Reshaping an antibody against an Hpt domain

We start with an antibody Fv, a heavy and a light variable domain, modelled against a mostly helical surface of an Hpt domain-containing protein from Thalassospira lucentensis.

The target: MGLLDRSRFDEMSSALGKDQFAMLIELLPASYQEERAKILKAIEDKDHETFHRAAHTIKGMAGNMAAEDLAEYARSLETYDGAFDEEVHASIAELDRLNEQTVAAMHAALRG

The starting antibody: VH: EVQLVESGGGLIQPGGSLRLSCAASGLSIDIDLLSWVRQAPGKGLEWVSVIIGSWVTAYADSVKGRFTISRDNSKNTLYLQMNSLRAEDTAVYYCARQLRSDQSWGQGTLVTVSS VL: DIQMTQSPSSLSASVGDRVTITCQASQDIKKHLNWYQQKPGKAPKLLIYDATSLQTGVPSRFSGSGSGTDFTFTISSLQPEDIATYYCQQWNVTQDTFGQGTRLEIK

In silico complex, binder last:
């Protein structure tokens, strides 16, 4: 529960080493944007399968990094079968906000 | 206990393809860093590729565009798909779990690329 | 890419000798350097991580020192079972580089 499971996050930081874990965290923004682009294309194409796969990838990324809130939100998109309308665009905006908050929390957790 | 066993090596013509497998046990998916490292006969170790969790992949320049690392968590198996093979890809291929101090290595599988 | 230059390429020594192997990085890698032992037909075995830290179960005659670009691996008193090839490795999450190796033999 929360942006990060601190126990799991700190365990990974210790296992990899702080410098190496920081490098992994710095890959998240580009990886997120790659999947986000697939989501937007899937909405344009009305392609639910691609939408679900991209959301699944974001869920996996977030889960691997102990980012519980982001993973849970991505999970809700992974199972979305509704129309691609203004409400889904609002959901993508919320996903963006959660991703930004999550990356910031990771950097803060590395400091301390 | 983490254990890694490679398979899928063999003799292949230049330009051919092979898929290596690494059967793993005792892994935690969330924090495991899995690599392929190769060693040409009589030569040193060369890092090939890494996968971290389910999403991060990276490759040595010598194999980019030809090799693809992947994993299947339902089978606890790491793969290396090798395409457009060249003679210089001839090596024993090891899979390894390379966390800072926590490391496990398989015993390797031989790939020979020769006419 | 970071280059790792390991010296010497081969070494012959007697049981009881002090053995020193060096590794030089082409750029500052802090202490992100590992040392491995590899015996014929076997996978590499981690001996030293983070330049100076002894892996669990590794005899205390093995040690490492250095940081930045210059690193040293030492066997304080060579034993017959230490015959192997030794590798340094710059270890990074998404990119590794091994040294060329040092083959160690008994005189």
């Amino acid at each position: 529960m929360g942006l990060l499971d601190r126990s799991r996050f700190d365990e990974m930081s210790s296992a990899l080493g702080k410098d190496q874990f920081a490098m992994l965290i710095e890959l998240l923004p580009a990886s997120y944007q790659e999947e986000r682009a697939k989501i937007l294309k899937a909405i344009e194409d009305k392609d639910h399968e691609t939408f679900h796969r991209a959301a699944h990838t974001i869920k996996g990324m977030a889960g691997n990094m102990a980012a519980e809130d982001l993973a849970e939100y991505a999970r809700s998109l992974e199972t979305y079968d509704g129309a691609f309308d203004e409400e889904v665009h609002a959901s993508i905006a919320e996903l963006d906000r959660l991703n930004e908050q999550t990356v910031a929390a990771m950097h803060a957790a590395l400091r301390g | 206990e983490v254990q890694l066993v490679e398979s899928g090596g063999g003799l292949i013509q230049p330009g051919g393809s092979l898929r290596l497998s690494c059967a793993a046990s005792g892994l935690s998916i969330d924090i495991d860093l899995l690599s392929w490292v190769r060693q040409a006969p009589g030569k040193g170790l060369e890092w090939v590729s890494v996968i971290i969790g389910s999403w991060v992949t990276a490759y040595a320049d010598s194999v980019k565009g030809r090799f693809t690392i992947s994993r299947d968590n339902s089978k606890n198996t790491l793969y290396l798909q090798m395409n457009s093979l060249r003679a210089e890809d001839t090596a024993v291929y090891y899979c390894a779990r390379q966390l800072r101090s926590d490391q496990s290595w398989g015993q390797g599988t031989l790939v020979t690329v020769s006419s | 890419d970071i280059q790792m230059t390991q010296s010497p390429s081969s070494l012959s020594a007697s049981v009881g000798d002090r053995v020193t192997i060096t590794c030089q990085a082409s750029q500052d890698i802090k202490k992100h350097l590992n040392w491995y032992q590899q015996k014929p037909g076997k996978a590499p075995k981690l001996l030293i991580y983070d330049a100076t830290s002894l892996q669990t179960g590794v005899p205390s005659r093995f040690s490492g020192s250095g940081s930045g670009t210059d690193f040293t691996f030492t066997i304080s008193s060579l034993q017959p079972e230490d015959i192997a090839t030794y590798y340094c490795q710059q270890w990074n999450v998404t990119q590794d580089t091994f040294g060329q190796g040092t083959r160690l033999e008994i005189k």

Every structure and every change in binding you will hear about comes from computation, with nothing measured. Numbering runs sequentially along each chain, and antibody residues are always called heavy or light.

Heavy Trp55, in CDR-H2, lies across target Leu24, Leu28, Ser31, Met61, Asn64 and Met65, with heavy Ile52 and Val56 joining it at Leu24. Heavy CDR-H1 reaches target Arg8 and Met12, and heavy CDR-H3 covers Leu16. The light chain meets target Leu16, Asp19, Gln20 and Met23. This is our first working design, the one we mutate and compare against until something beats it.

Design 1 is heavy Asp30Leu + heavy Trp55Asn + light His32Thr. Heavy Asp30 forms a salt bridge with target Arg8, heavy Trp55 covers its largely hydrophobic patch, and light His32 hydrogen-bonds to target Asp19 and Gln20. The antibody bearing these mutations is predicted to fall far short of the working design. The model cannot place it reliably on the target. Losing a charge pair, a broad ring and a hydrogen-bonding imidazole together is probably too much, though we cannot divide the blame.

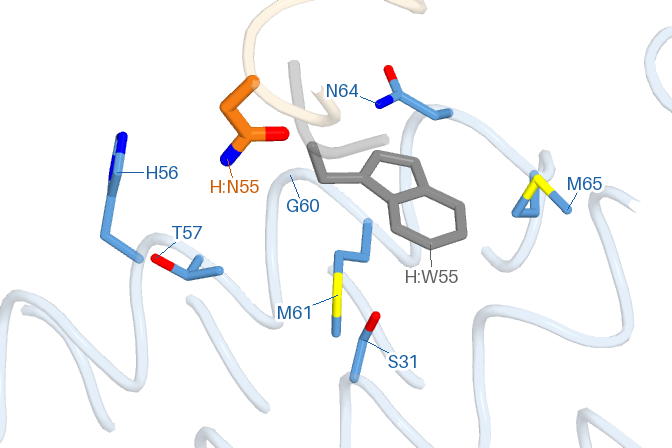
Heavy Trp55Asn near target Ser31, Met61, Asn64 and Met65, with the old side chain gray, the new one orange and target residues blue. Dashes in these pictures mark polar contacts in a single prediction; the text follows the consensus of the predictions, so the two can differ.

Design 2 is heavy Ser54His + heavy Trp55Tyr + light Trp91His. Heavy Ser54 hydrogen-bonds to target Asn64, next to heavy Trp55, while light Trp91 rests against target Leu16 and Gln20. As far as predicted binding goes, the combination is severely detrimental. No dependable pose emerges. Both tryptophans give way to smaller, more polar rings, which may cover hydrophobic surface less well, and the bulkier heavy His54 could also contribute.

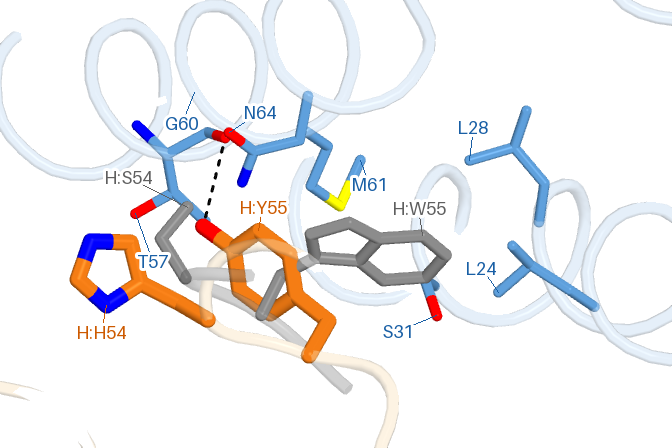
Heavy Trp55Tyr and Ser54His near target Leu24, Leu28, Met61 and Asn64.

Design 3 is light Gln95Arg, at a CDR-L3 position with no lasting contact with the target. Introduced into the antibody, it leaves the predicted affinity about the same. The arginine finds no steady partner either, so its charge seems to have nothing to act on. We keep the glutamine.

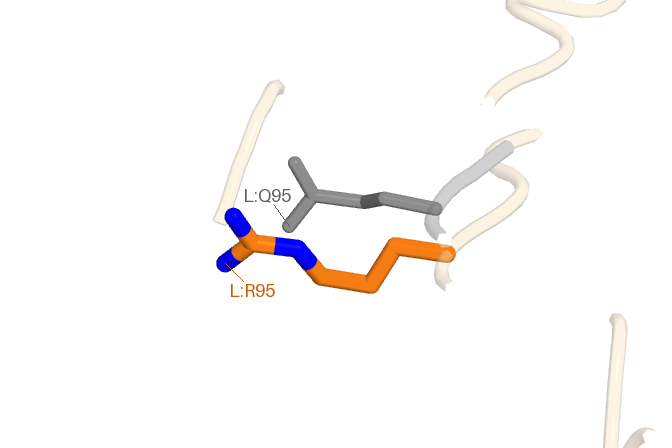
Light Gln95Arg, with no target residue close enough to draw.

Design 4 is heavy Ile31Asn, in CDR-H1, where the isoleucine leans on target Met12. Introducing it lowers the predicted affinity drastically, and the antibody's placement becomes uncertain. This time a single mutation is responsible. A polar amide is presumably a poor substitute for hydrocarbon against a methionine.

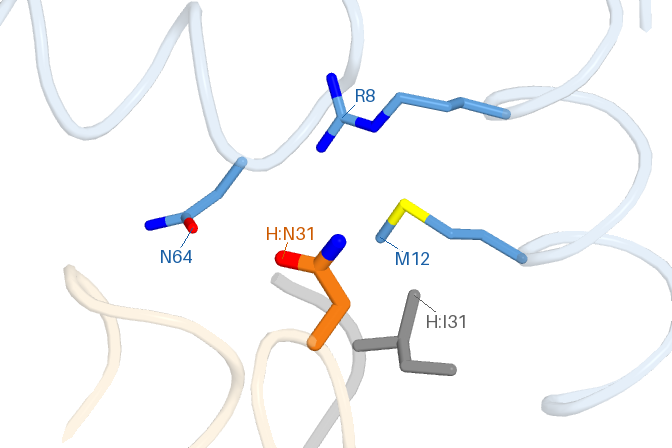
Heavy Ile31Asn near target Arg8, Met12 and Asn64.

Design 5 is heavy Asp30Ser + heavy Gly53Ala + light Val93Ile. Heavy Asp30 has its salt bridge to target Arg8, heavy Gly53 only grazes Asn64, and light Val93 touches Gln20. The prediction is a tighter binder, and this becomes the working design. Heavy Ser30 now hydrogen-bonds to target Arg8. Heavy Ala53 makes a backbone hydrogen bond to Asn64, while heavy Ser54 and Trp55 let go of that residue. Light Ile93 spreads across target Leu16, Gln20, Met23 and Leu24. That extra hydrophobic coverage is a plausible explanation, but the three mutations arrive together and share the credit.

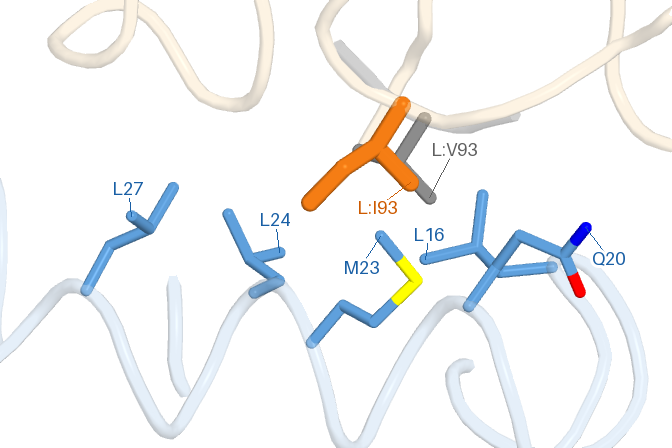
Light Val93Ile near target Leu16, Gln20, Met23, Leu24 and Leu27.

Design 6 is heavy Trp55Phe + light Trp91Tyr + light Ile93Gly. Heavy Trp55 now reaches target Leu27 as well, and the two light residues between them cover target Leu16, Gln20, Met23 and Leu24. The antibody bearing this set is predicted to perform far below the working design. It has no trustworthy pose. Each substitution removes nonpolar bulk, and glycine may also loosen the loop, so the interface probably thins in several places at once.

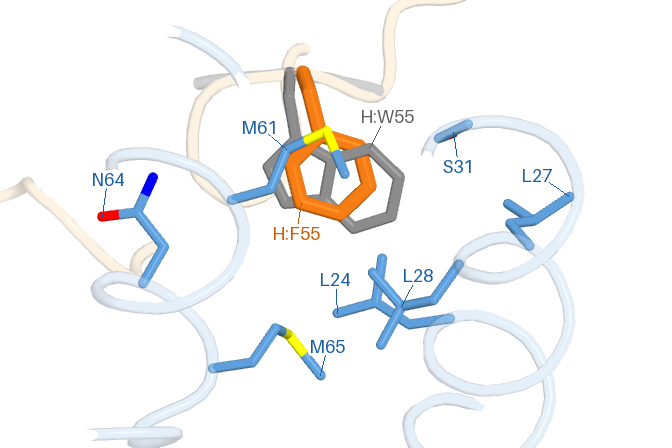
Heavy Trp55Phe near target Leu24, Leu27, Leu28, Met61 and Met65.

Design 7 is heavy Ser30Gly, at the serine that hydrogen-bonds to target Arg8. For computed binding, the mutation is neutral. The glycine merely brushes target Met12, and the hydrogen bond is gone. That suggests the bond is worth little, perhaps because water can satisfy the arginine about as well. The serine stays.

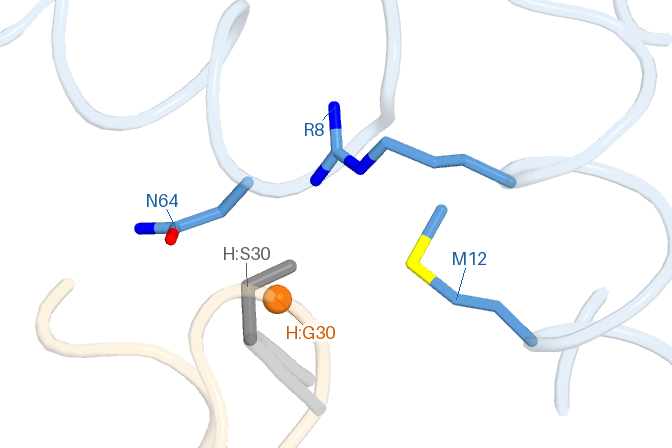
Heavy Ser30Gly near target Arg8, Met12 and Asn64.

Design 8 is heavy Leu99Val + heavy Arg100Lys + light Thr94Tyr. Heavy Leu99 lightly touches target Ala15 and Leu16, heavy Arg100 lies against Leu16 and hydrogen-bonds to the backbone of Ser14, and light Thr94 just reaches Leu27. Together, the mutations leave the modelled affinity badly compromised. Without a reliable pose, we have no new contacts to inspect. A branched valine might disturb CDR-H3, or a large tyrosine might crowd CDR-L3, but this design cannot single out a cause.

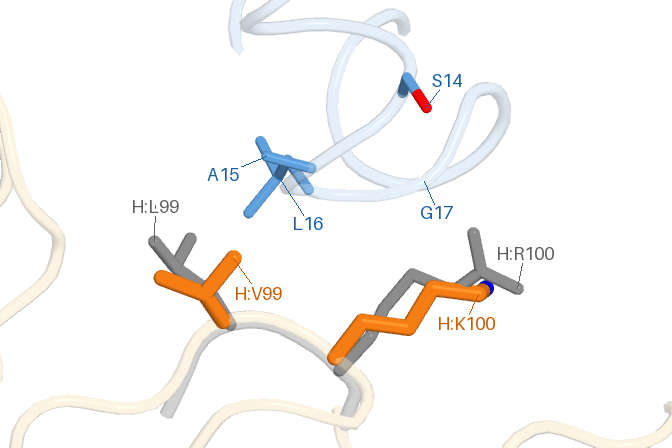
Heavy Arg100Lys and Leu99Val, laid onto the earlier design's pose, near target Ser14, Ala15, Leu16 and Gly17.

Design 9 is heavy Ile29Tyr, in CDR-H1, where the isoleucine skims target Glu11 and Ala15. Introducing it raises the predicted affinity, and we carry it forward. Yet the tyrosine makes only glancing contact with target Arg8, and light His32 loses its hydrogen bond to Gln20. The contacts do not explain this gain.

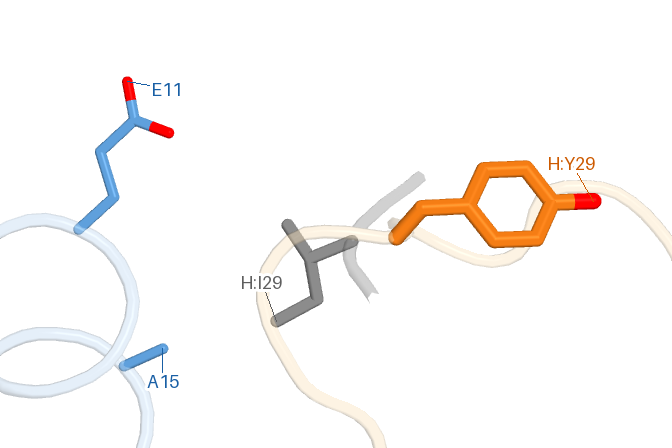
Heavy Ile29Tyr near target Glu11 and Ala15.

Design 10 is light Gln95Arg again, on the updated working design, where the glutamine still has no steady target contact. This antibody is expected to bind more loosely, so we drop the mutation. The arginine again stays clear of the target, leaving no contact to account for the loss. Notice that a mutation neutral in one background can cost something in another.

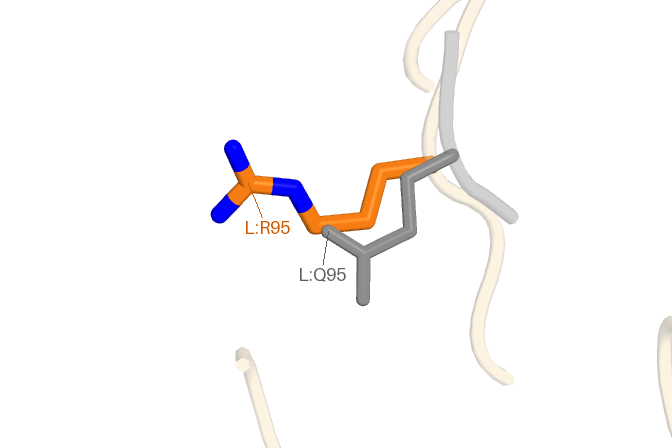
Light Gln95Arg, with no target residue within drawing range.

Design 11 is heavy Arg100Lys on its own, with the arginine currently resting on target Leu16. The antibody bearing it is predicted to outperform the working design, and takes its place. Heavy Lys100 lies against target Gly17 and makes a backbone-to-backbone hydrogen bond with Ala15. Heavy Ser30 gains contact with target Met12, and heavy Leu33 with Leu16. Light His32 recovers its hydrogen bond to Gln20, although light Trp91 loses a backbone bond there. The charge is unchanged, so the slimmer side chain may simply let the loop settle better. The loss in design 8 therefore probably involves the other mutations.

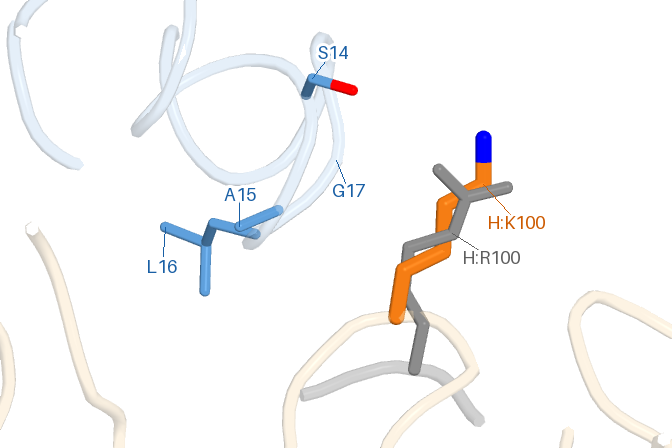
Heavy Arg100Lys near target Ser14, Ala15, Leu16 and Gly17.

Design 12 is heavy Ile31Thr, where the isoleucine now touches both target Met12 and Phe21. As far as modelled binding goes, it is detrimental. The threonine contacts target Glu11 and Met12 but misses Phe21, while heavy Tyr29 comes off Ala15 and heavy Leu99 off Leu16. Threonine keeps isoleucine's branching near the backbone, but is probably too short and polar to fill this spot.

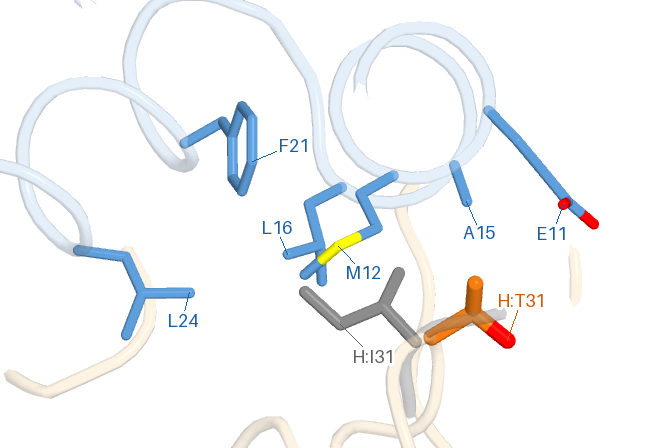
Heavy Ile31Thr near target Glu11, Met12, Leu16 and Phe21.

Design 13 is heavy Leu33Met, at a CDR-H1 residue that sits against target Leu16. With this mutation, the computed affinity is conserved. The methionine holds the same contact, and light Asn92 picks up target Met23. Either hydrophobic side chain appears to do the job, and we retain the leucine.

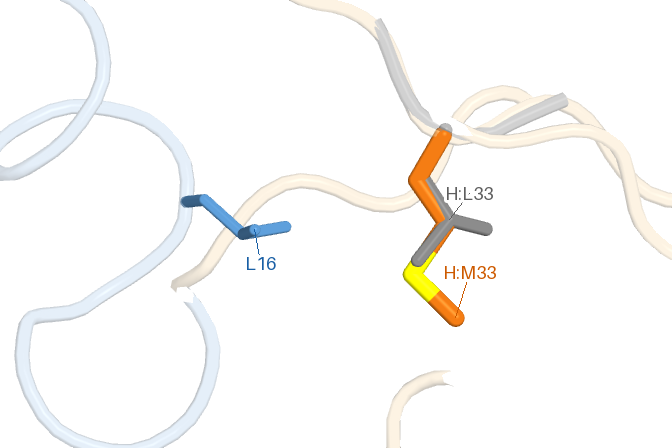
Heavy Leu33Met beside target Leu16.

Design 14 is light His32Asn, in CDR-L1, where the histidine lies against target Asp19 and hydrogen-bonds to it and to Gln20. Introducing it keeps the predicted affinity about level. The asparagine reproduces those contacts. Elsewhere, light Trp91 regains its backbone bond to target Gln20 and heavy Ser30 slips off Met12. Hydrogen bonding seems to matter here more than the ring itself. The working design keeps its histidine.

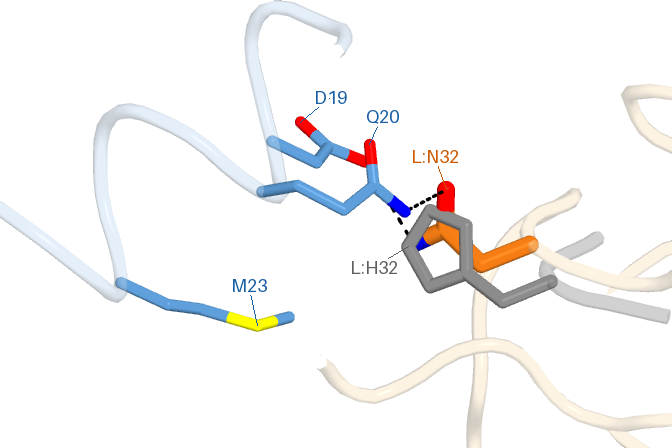
Light His32Asn near target Asp19, Gln20 and Met23.

Design 15 is heavy Ile31Leu, swapping the isoleucine against target Met12 and Phe21 for its isomer. The prediction is a far looser binder. The leucine keeps both contacts and adds target Leu24, and heavy Ala53 rests against Asn64, but heavy Ser30 loses Met12 and heavy Leu99 loses Leu16. Those contacts hardly explain so large a drop. Taken with asparagine and threonine, the result suggests this position needs isoleucine's shape as well as its hydrophobicity.

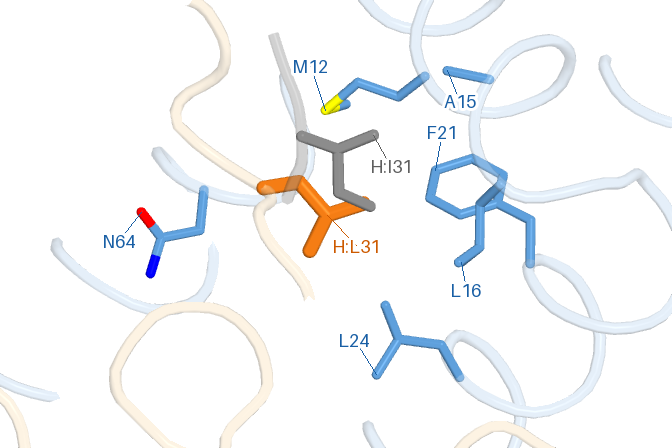
Heavy Ile31Leu near target Met12, Leu16, Phe21 and Leu24.

The best overall is design 11, which carries heavy Ile29Tyr + heavy Asp30Ser + heavy Gly53Ala + heavy Arg100Lys + light Val93Ile. It is predicted to bind far better than the starting antibody, with a confidently modelled interface.

Its sequence: VH: EVQLVESGGGLIQPGGSLRLSCAASGLSYSIDLLSWVRQAPGKGLEWVSVIIASWVTAYADSVKGRFTISRDNSKNTLYLQMNSLRAEDTAVYYCARQLKSDQSWGQGTLVTVSS VL: DIQMTQSPSSLSASVGDRVTITCQASQDIKKHLNWYQQKPGKAPKLLIYDATSLQTGVPSRFSGSGSGTDFTFTISSLQPEDIATYYCQQWNITQDTFGQGTRLEIK

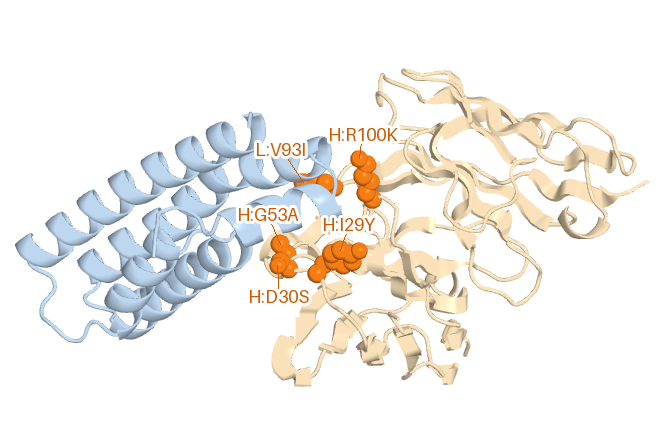
The whole final complex, with the target pale blue, the antibody pale orange and side chains that differ from the start as orange spheres.

So what does this target want? The predictions favor well-fitted hydrophobic cover. The clearest case is isoleucine at heavy 31, against target Met12 and Phe21. They also favor keeping heavy Trp55 over target Leu24, Leu27, Leu28, Met61 and Met65, light Trp91 on Leu16 and Gln20, and light Ile93 on Met23 and Leu24, though these positions are only ever changed in combination. Heavy 33 takes leucine or methionine against target Leu16.

Around that core, the predictions favor lysine over arginine at heavy 100, and tyrosine over isoleucine at heavy 29, which in the final model rests on target Ala15. Light 32 suits a hydrogen-bonding histidine or asparagine facing target Asp19 and Gln20. Heavy Ala53 supplies a backbone bond to target Asn64, and heavy 30 manages with serine or glycine, without the original salt bridge. What the predictions advise against is replacing heavy Ile31, even with leucine, shrinking several large contact residues at once, and adding arginine at light 95, where it finds no partner.